Designing a nanobody against a bacterial endoribonuclease L-PSP

How does a protein grip a surface that is greasy and charged at once? That is the problem posed by our site on a bacterial endoribonuclease L-PSP, where loops bring together hydrophobic side chains, charges of both signs and exposed backbone. A binder must repay the polar groups for any water it strips from them.

Here is the target: MLRVISTDKAPAAVGPYSQAIAAGGFLFVSGQIPLNPLTGELVTDFEGACRQSLENLFAVVAAGGSSLDNIVKVNIYVRDMGKFSILNEIYMTYFKEHKPARAVVEVSNLPKNAPVEMEAVAIIP

And here is our starting nanobody, 115 residues long: QLQLVESGGGLVQAGGSMRLSCAASRNSDIIYMGWHRQAPGKQRELVAKIIGSTTFYADSVKGRFTISRDNTKNTVYLQMNSLKVEDTAVYYCAADFLTEPDPYWGQGTQVTVSS

Folding the sequences together gives this model.
């Protein structure tokens, strides 16, 4: 049975997608660009953008009945691979002992010309 | 082609009311819609914006102006009550789309409040 996840603590789904879908004990979280969910404005400095995208991701994960420790895969899309070490420094402040499977890919563009986008899969306990 | 079409401006006496409307030519992927204004010799300033059901207002218009959005259309309205001479400005509609890097702007509509 599919369950649609929706929360106002992350940017609203404004197109033909859901913030997340729960199915088969898993939670599939849509890509999170660094929009501030309260103001609708994009965070463009790379450090802040990484934090905002992660916080949006975790808000959707929590709304789906899961947690940071239950995230099993994170896919990260960046426009500039030269900033990978900065991404890692921010990322490790959230994923300290628990470390999901991960991919980081450089892309030519993202929605809103965002500097970063993150999606995840989590287990629903 | 994405377009924003404003309507409703004009001349009004102080203390009066006026309603502006703005229709976007596309009805999907809108993050927010809002109104800005530019008075002669001043920089453009935010008047009001609406994100989902949440609204924001400049301090100078709180309690007098109301922004609303048609839930079945890509149209935003600005109801302006208790108008003051200092509300005289060109009012610009703005819409921010997930698929576009920058917000889109209307052509602007003149609002003139006479004493």
């Amino acid at each position: 049975m599919l369950r649609v996840i929706s929360t106002d603590k992350a940017p609203a789904a404004v197109g033909p997608y859901s913030q997340a879908i729960a199915a088969g004990g898993f939670l599939f979280v849509s890509g999170q660009i660094p929009l501030n969910p309260l103001t609708g404005e994009l965070v463009t400095d790379f450090e802040g953008a990484c934090r905002q995208s992660l916080e949006n991701l975790f808000a959707v994960v929590a709304a789906g009945g899961s947690s940071l420790d239950n995230i099993v895969k994170v896919n990260i899309y960046v426009r500039d691979m030269g900033k990978f070490s900065i991404l890692n420094e921010i990322y490790m402040t959230y994923f300290k002992e628990h470390k999901p499977a991960r991919a980081v890919v450089e892309v030519s563009n993202l929605p809103k010309n965002a500097p970063v986008e993150m999606e995840a899969v989590a287990i629903i306990p | 082609q994405l377009q924003l079409v404003e309507s409703g401006g004009g001349l009004v006496q102080a203390g009066g009311s006026m309603r502006l409307s703005c229709a976007a030519s596309r009805n999907s992927d809108i993050i927010y819609m809002g109104w800005h204004r530019q008075a002669p010799g001043k920089q453009r300033e935010l008047v009001a914006k609406i994100i989902g059901s949440t609204t924001f207002y400049a301090d100078s218009v709180k309690g007098r102006f109301t922004i609303s959005r048609d839930n079945t259309k890509n149209t935003v309205y600005l109801q302006m009550n208790s108008l003051k001479v200092e509300d005289t400005a060109v009012y610009y509609c703005a819409a921010d789309f997930l698929t576009e890097p920058d917000p889109y702007w209307g052509q602007g509509t003149q609002v003139t409040v006479s004493s």

Every structure and every effect on binding that follows is computed, not measured. Residues are numbered sequentially along each chain, without an antibody numbering scheme. Each mutant is made from the best design so far, which I call the reference, and all mutations are in the binder.

We begin in CDR3 with p.Asp96Asn. The original aspartate forms a salt bridge with the target's Lys112. Judged against the reference, the mutation confers greatly diminished predicted binding, and the nanobody can no longer be placed reliably. Asparagine keeps roughly the shape but drops the charge, so the charge probably matters. We keep Asp96.

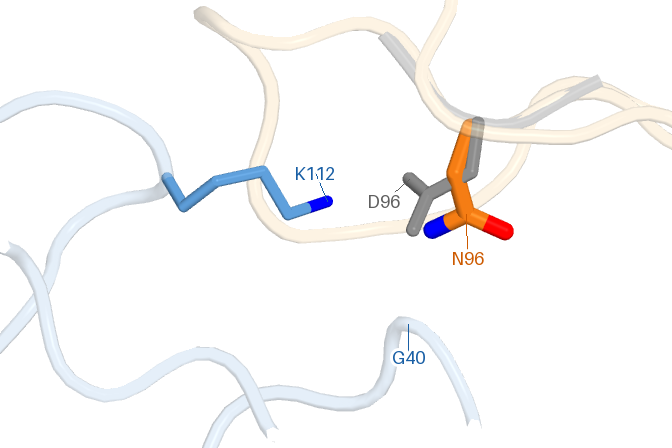
Here p.Asp96Asn is laid onto the reference pose, with the old side chain gray, the new one orange, and target Gly40 and Lys112 blue. Here and below, any dashes link polar atoms that lie close in one sampled model; the text follows the consensus of the predictions, so the two can differ.

In CDR2, Ile51 rests against the target's Thr39. We evaluate p.Ile51Val, and this binder is predicted to bind more strongly than the reference. Valine keeps the contact, and binder Phe56 now meets Thr39 too. Perhaps trimming one carbon lets the neighbours settle closer. This mutant becomes the reference.

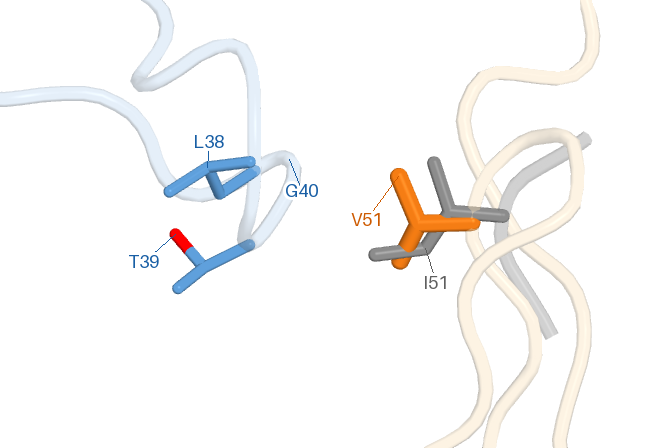
We see p.Ile51Val beside target Leu38, Thr39 and Gly40.

Next, p.Asp96Tyr comes with p.Leu98Met. Asp96 pairs with target Lys112, while Leu98, also in CDR3, lies against a hydrophobic patch of target Val14, Tyr17 and Pro111. From what the model says, the pair likely diminishes binding severely. No dependable complex emerges. Losing the charge at 96 could be enough, so we cannot judge methionine separately.

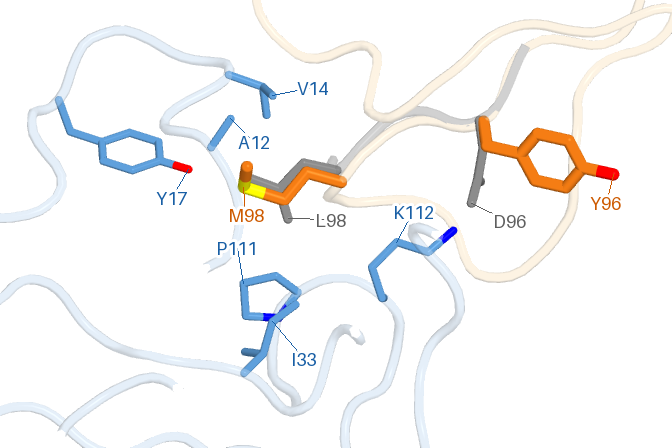
Both p.Asp96Tyr and p.Leu98Met are overlaid on the reference pose, near target Val14, Tyr17, Pro111 and Lys112.

Now take p.Asp29Arg with p.Asp102Glu. Asp29 in CDR1 shares a backbone-to-backbone hydrogen bond with target Val14, and Asp102 in CDR3 grazes target Lys112. Against the reference, the pair confers far weaker modelled binding, leaving the pose uncertain. A charge reversal might unsettle CDR1, but the contacts do not tell us which mutation is responsible.

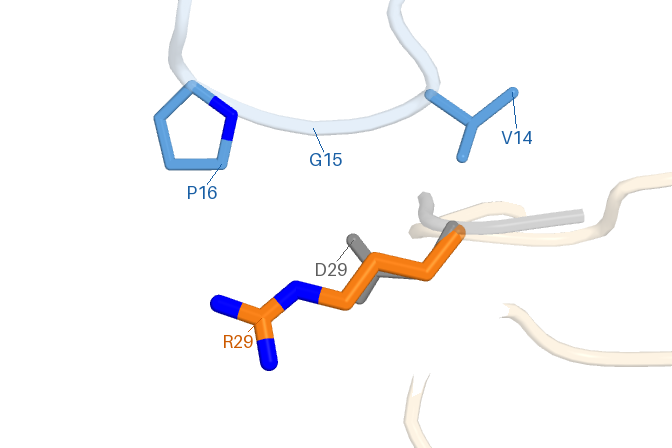
This is p.Asp29Arg, with target Val14, Gly15 and Pro16.

Ile30 in CDR1 only brushes target Val14, whereas Leu98 covers the hydrophobic patch. We evaluate p.Ile30Leu with p.Leu98Asp, and this binder is expected to bind far more weakly than the reference. It finds no convincing placement. I suspect the cost of pressing a carboxylate against nonpolar groups, although position 30 may contribute.

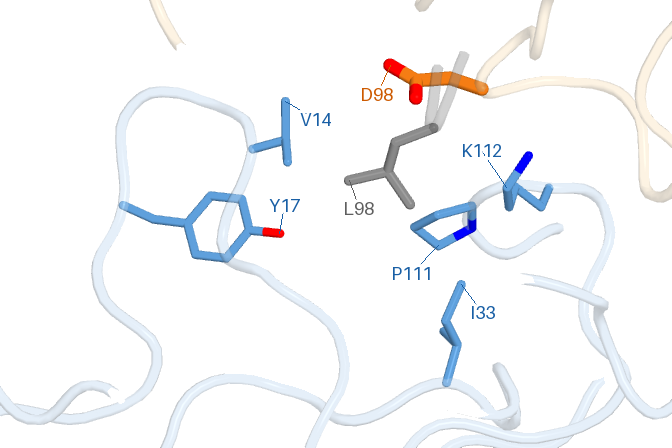
Target Val14, Tyr17, Ile33 and Pro111 appear around p.Leu98Asp.

With p.Glu100Gly, we change a CDR3 residue whose backbone hydrogen-bonds to target Lys112. The model suggests that this likely weakens binding sharply, and it offers no trustworthy pose. Glycine still has the backbone atoms for that bond, but its flexibility may make the loop harder to hold in shape.

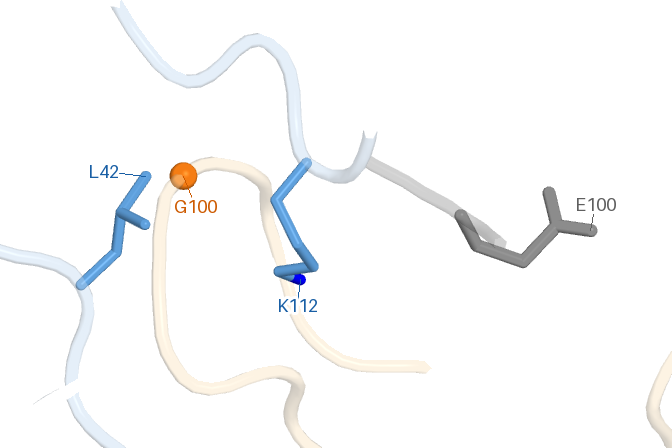
Here p.Glu100Gly is superimposed on the reference pose, with target Leu42 and Lys112.

On its own, p.Leu98Trp replaces the leucine on target Val14, Tyr17 and Pro111. Judged against the reference, it confers much poorer predicted binding, with no well-defined complex. Tryptophan is hydrophobic too, so size and shape probably matter here as well as greasiness.

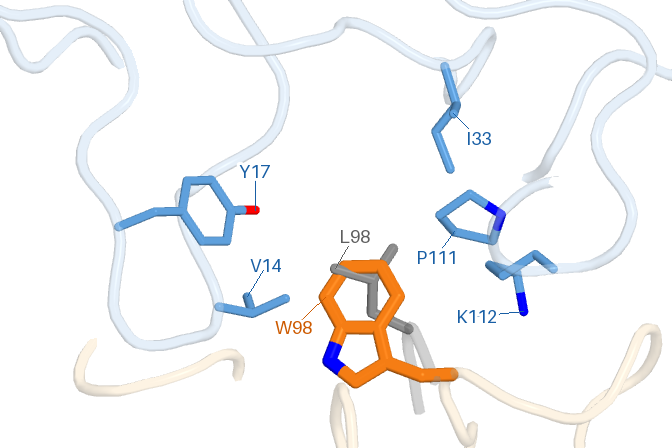
We see p.Leu98Trp among target Val14, Tyr17, Ile33 and Pro111.

Next door in CDR3, Phe97 has only glancing contact with target Lys112. We evaluate p.Phe97Leu, and this binder is computed to bind more weakly than the reference. Leu97 makes a backbone hydrogen bond to that lysine, so the contacts do not explain the loss. Our reference still carries only p.Ile51Val.

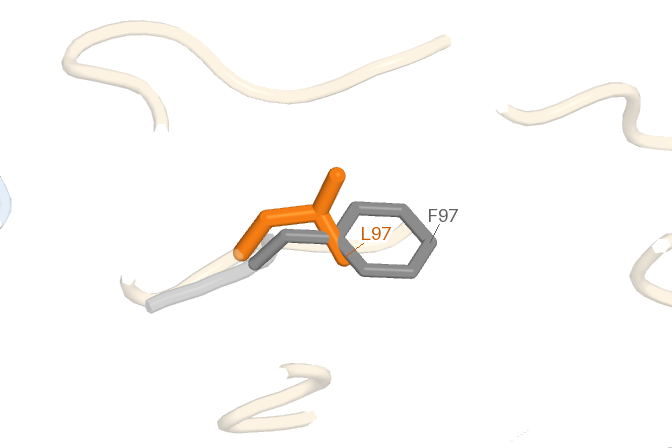
This is p.Phe97Leu, with no target residue near enough to draw.

Now consider p.Tyr32Trp with p.Thr54Arg. Tyr32 in CDR1 skims target Thr39, Gly40 and Glu41, and Thr54 in CDR2 just reaches target Leu38. From what the model says, the pair likely enhances binding. Trp32 lies against target Gly40, where the lack of a side chain can let a flat ring approach the backbone. Arg54 forms a salt bridge with target Asp8, hydrogen-bonds to the target backbone at Asp8 and Pro37, and leans on Leu38.

Elsewhere, binder Phe97 gains a backbone hydrogen bond to target Lys112, while binder Phe56 loses its packing against target Thr39. The wider footprint plausibly explains the gain, though we cannot divide the credit. Both mutations go forward.

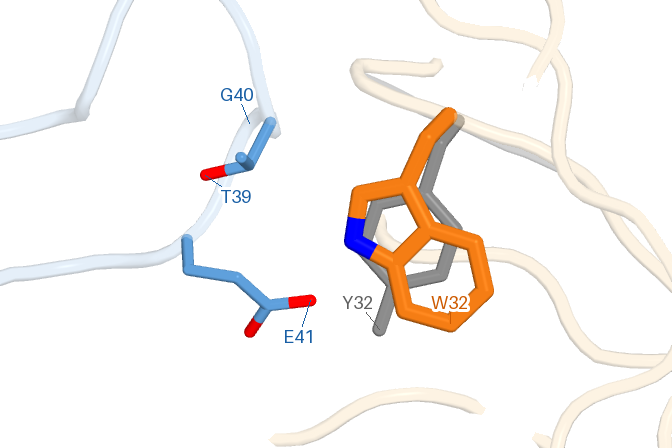
Target Thr39, Gly40 and Glu41 appear beside p.Tyr32Trp.

In CDR2, p.Gly52Ala accompanies p.Phe56Leu. Gly52 has no consistent partner, and Phe56 now rests on target Leu38. Judged against the reference, the pair confers improved predicted binding. Ala52 lightly touches target Ala12, and Leu56 grazes target Leu38 and Thr39. Such faint contacts hardly explain the gain, though alanine may stiffen the loop. This is our new reference.

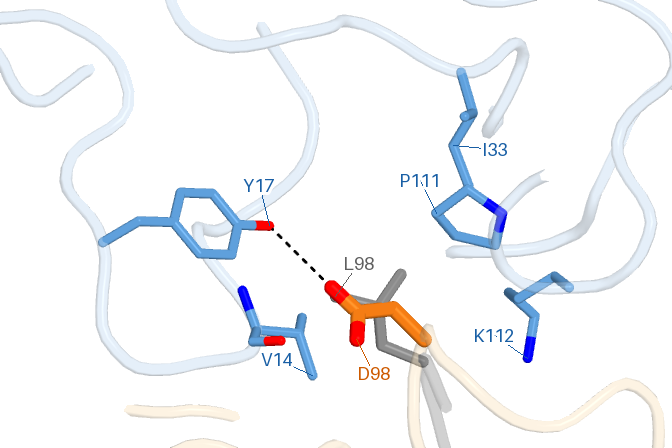
Here is p.Leu98Asp, with target Val14, Tyr17 and Pro111.

That brings a related comparison into view, made just before those two CDR2 mutations join the reference: p.Ser28Ile with p.Leu98Asp. Ser28 in CDR1 brushes target Val14, and Leu98 covers the hydrophobic patch. On evaluation, this binder is predicted to bind far more weakly than the reference of that moment, and its placement is unreliable. Asp98 fares badly with two different companions, which points toward the charge on the patch. Neither mutation is kept, and we continue from the design with Ala52 and Leu56.

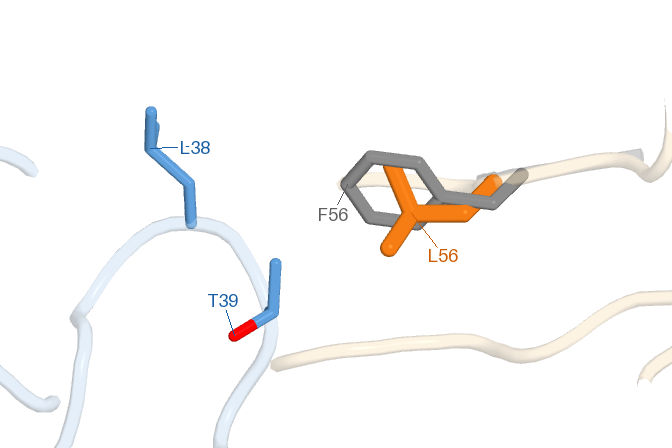
We see p.Phe56Leu beside target Leu38 and Thr39.

Back in CDR1, p.Trp32His changes the ring lying on target Gly40. According to the model, this likely diminishes binding. Histidine still meets Gly40, but binder Phe97 loses its hydrogen bond to target Lys112, and binder Asp96 sits near the like charge of target Glu41. The smaller ring may cover less surface and let the interface shift. Trp32 stays.

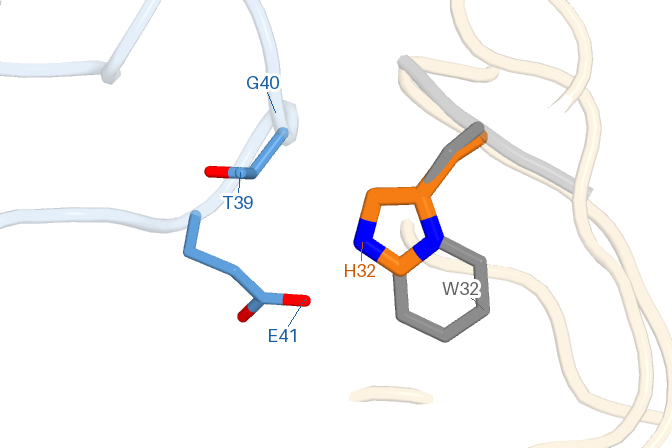
This is p.Trp32His, with target Thr39, Gly40 and Glu41.

Together, p.Phe97Tyr and p.Glu100Arg alter two residues whose backbones hydrogen-bond to target Lys112. Against the reference, they confer essentially no change in predicted binding. Arg100 keeps its bond, Tyr97 only brushes the lysine, and binder Leu98 picks up a backbone bond to it. Tolerating a charge reversal suggests that position 100 works mainly through its backbone. The reference stands.

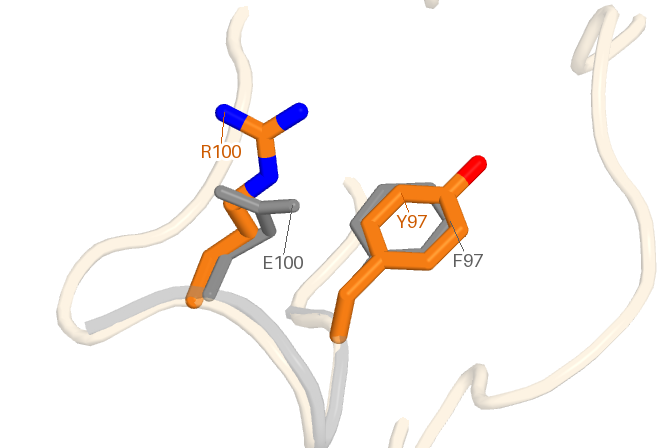
Both p.Phe97Tyr and p.Glu100Arg appear, with no target residue close enough to draw.

Phe97, with its backbone bond to target Lys112, changes again in p.Phe97Ile. On evaluation, this binder is expected to bind about as strongly as the reference. Ile97 makes only slight contact, while binder Leu98 gains a backbone bond to the lysine, perhaps in compensation. A ring seems unnecessary here, though leucine's poorer showing remains unexplained. We retain Phe97.

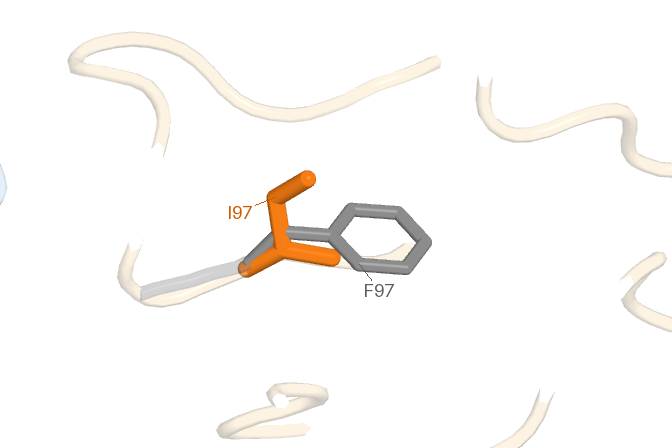
Here is p.Phe97Ile, with no target residue in drawing range.

With p.Asp102Ser, we remove a charge that scarcely reaches target Lys112. From what the model says, this likely has no appreciable effect on binding. Serine touches just as lightly, and binder Pro101 loses its backbone hydrogen bond to the lysine. This peripheral charge appears dispensable, but the reference is unchanged.

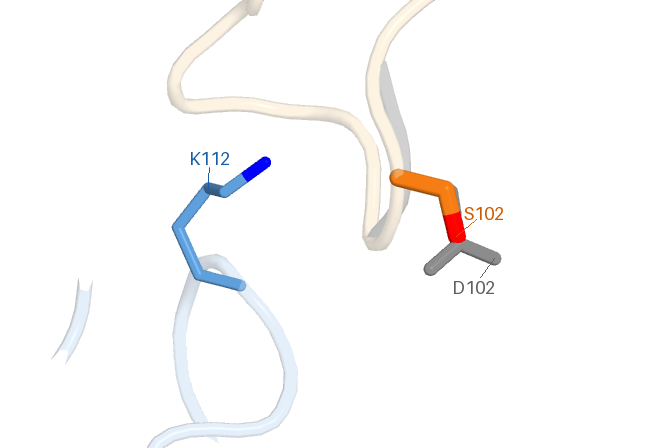
Target Lys112 appears beside p.Asp102Ser.

In CDR2, p.Lys49Gly comes with p.Ala52Val. Lys49 lies against target Thr39, hydrogen-bonds to its backbone and forms a salt bridge with target Glu41, while Ala52 grazes target Ala12. Judged against the reference, the pair confers drastically diminished modelled binding, with no credible pose. Losing the lysine's interactions is the natural suspect, but valine could also crowd the loop.

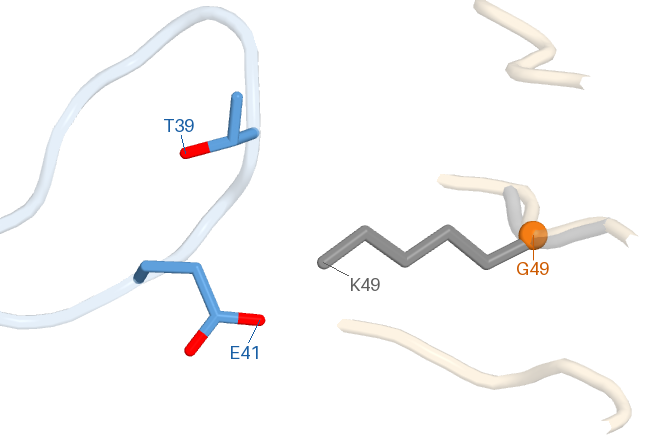
Here p.Lys49Gly is laid onto the reference pose, near target Thr39 and Glu41.

We return to Glu100 and its backbone bond to target Lys112, and evaluate p.Glu100Gln. This binder is predicted to bind about as strongly as the reference. The bond survives, supporting the idea that glycine's problem is flexibility more than lost charge. Glu100 stays.

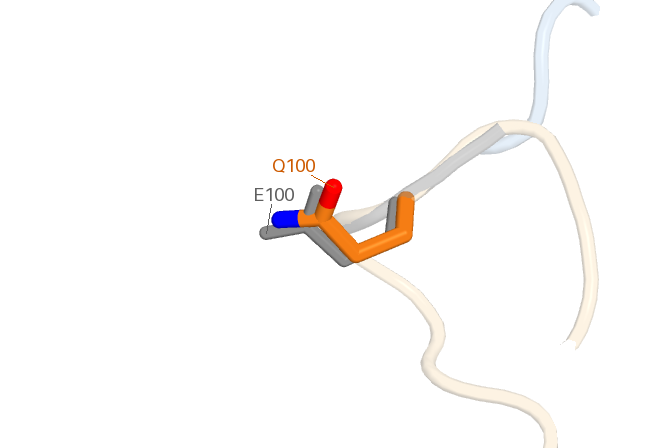
This is p.Glu100Gln, with no target residue near enough to show.

Now p.Ala52Leu joins p.Leu98Trp. Ala52 just reaches target Ala12, and Leu98 sits on the hydrophobic patch. The model indicates that the pair likely reduces binding greatly. Yet Leu52 presses on target Ala12, and Trp98 meets target Val14, Ile33, Leu35 and Pro111, with a backbone bond to Lys112. Gone are the packing against target Tyr17 and binder Phe97's hydrogen bond. Added bulk probably distorts the fit, consistent with the result for tryptophan alone.

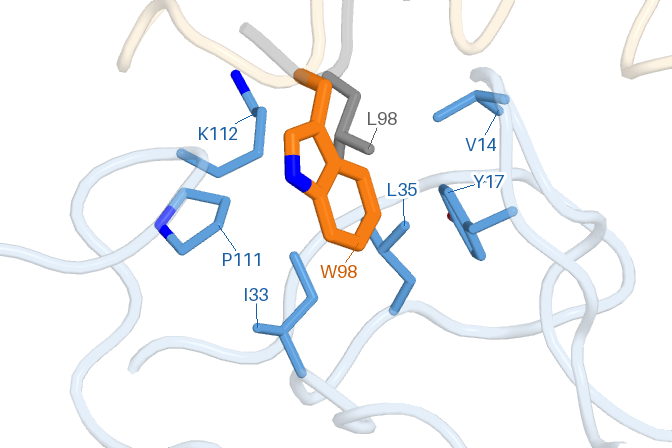
We see p.Leu98Trp with target Val14, Tyr17, Ile33, Leu35 and Pro111.

With p.Leu56Arg, we replace a CDR2 residue that skims target Leu38 and Thr39. Against the reference, it confers no real change in predicted binding. Arginine settles against Thr39 without evident benefit, suggesting a tolerant position, and we keep Leu56.

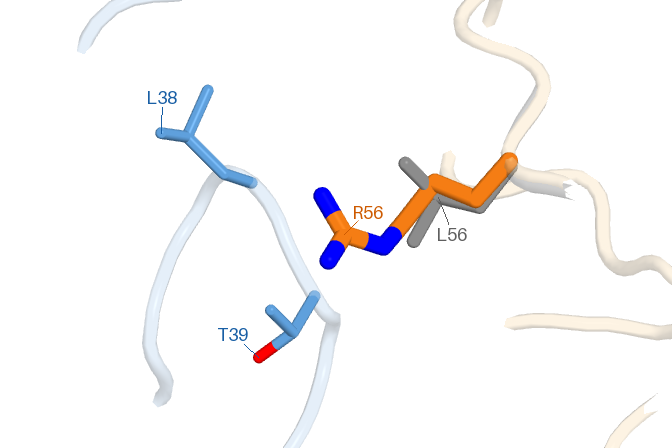
Target Leu38 and Thr39 appear beside p.Leu56Arg.

The best design overall therefore carries p.Tyr32Trp, p.Ile51Val, p.Gly52Ala, p.Thr54Arg and p.Phe56Leu. Its interface is modelled with confidence, and its predicted binding is far better than that of the starting nanobody.

Here is its sequence: QLQLVESGGGLVQAGGSMRLSCAASRNSDIIWMGWHRQAPGKQRELVAKIVASRTLYADSVKGRFTISRDNTKNTVYLQMNSLKVEDTAVYYCAADFLTEPDPYWGQGTQVTVSS

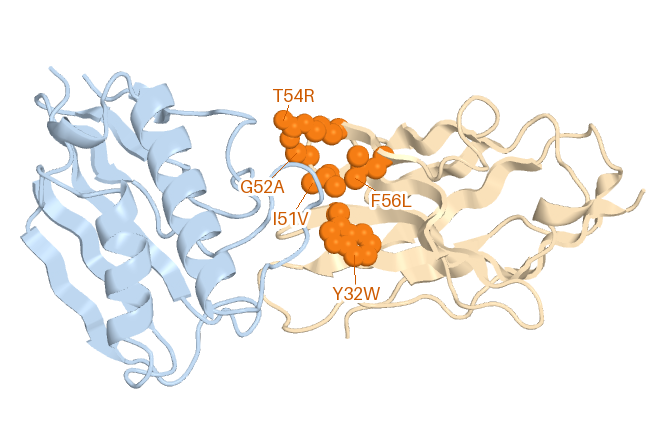
The whole final complex shows the target in pale blue, the binder in pale orange, and side chains changed from the start as orange spheres.

So what does this target want? The predictions favor a CDR3 that holds target Lys112 with a negative charge at binder position 96 and backbone hydrogen bonds from positions 97, 100 and 101. They favor leucine at binder position 98, against target Val14, Tyr17 and Pro111. In CDR1, the backbone of Asp29 bonds to target Val14, Ile31 lies against target Leu35, Gly40 and Lys112, and tryptophan at position 32 does better than histidine.

In CDR2, they favor a lysine at 49 for target Thr39 and Glu41, a compact valine at 51, a small alanine at 52, and an arginine at 54 reaching target Asp8, although only the valine is tested alone. Binder positions 56 and 102 allow some freedom, as do 97 and 100 for certain substitutions. What the predictions warn against is neutralizing position 96, putting charge or a bulky ring at 98, placing glycine at 100 or leucine at 97, and probably stripping the side chain from 49.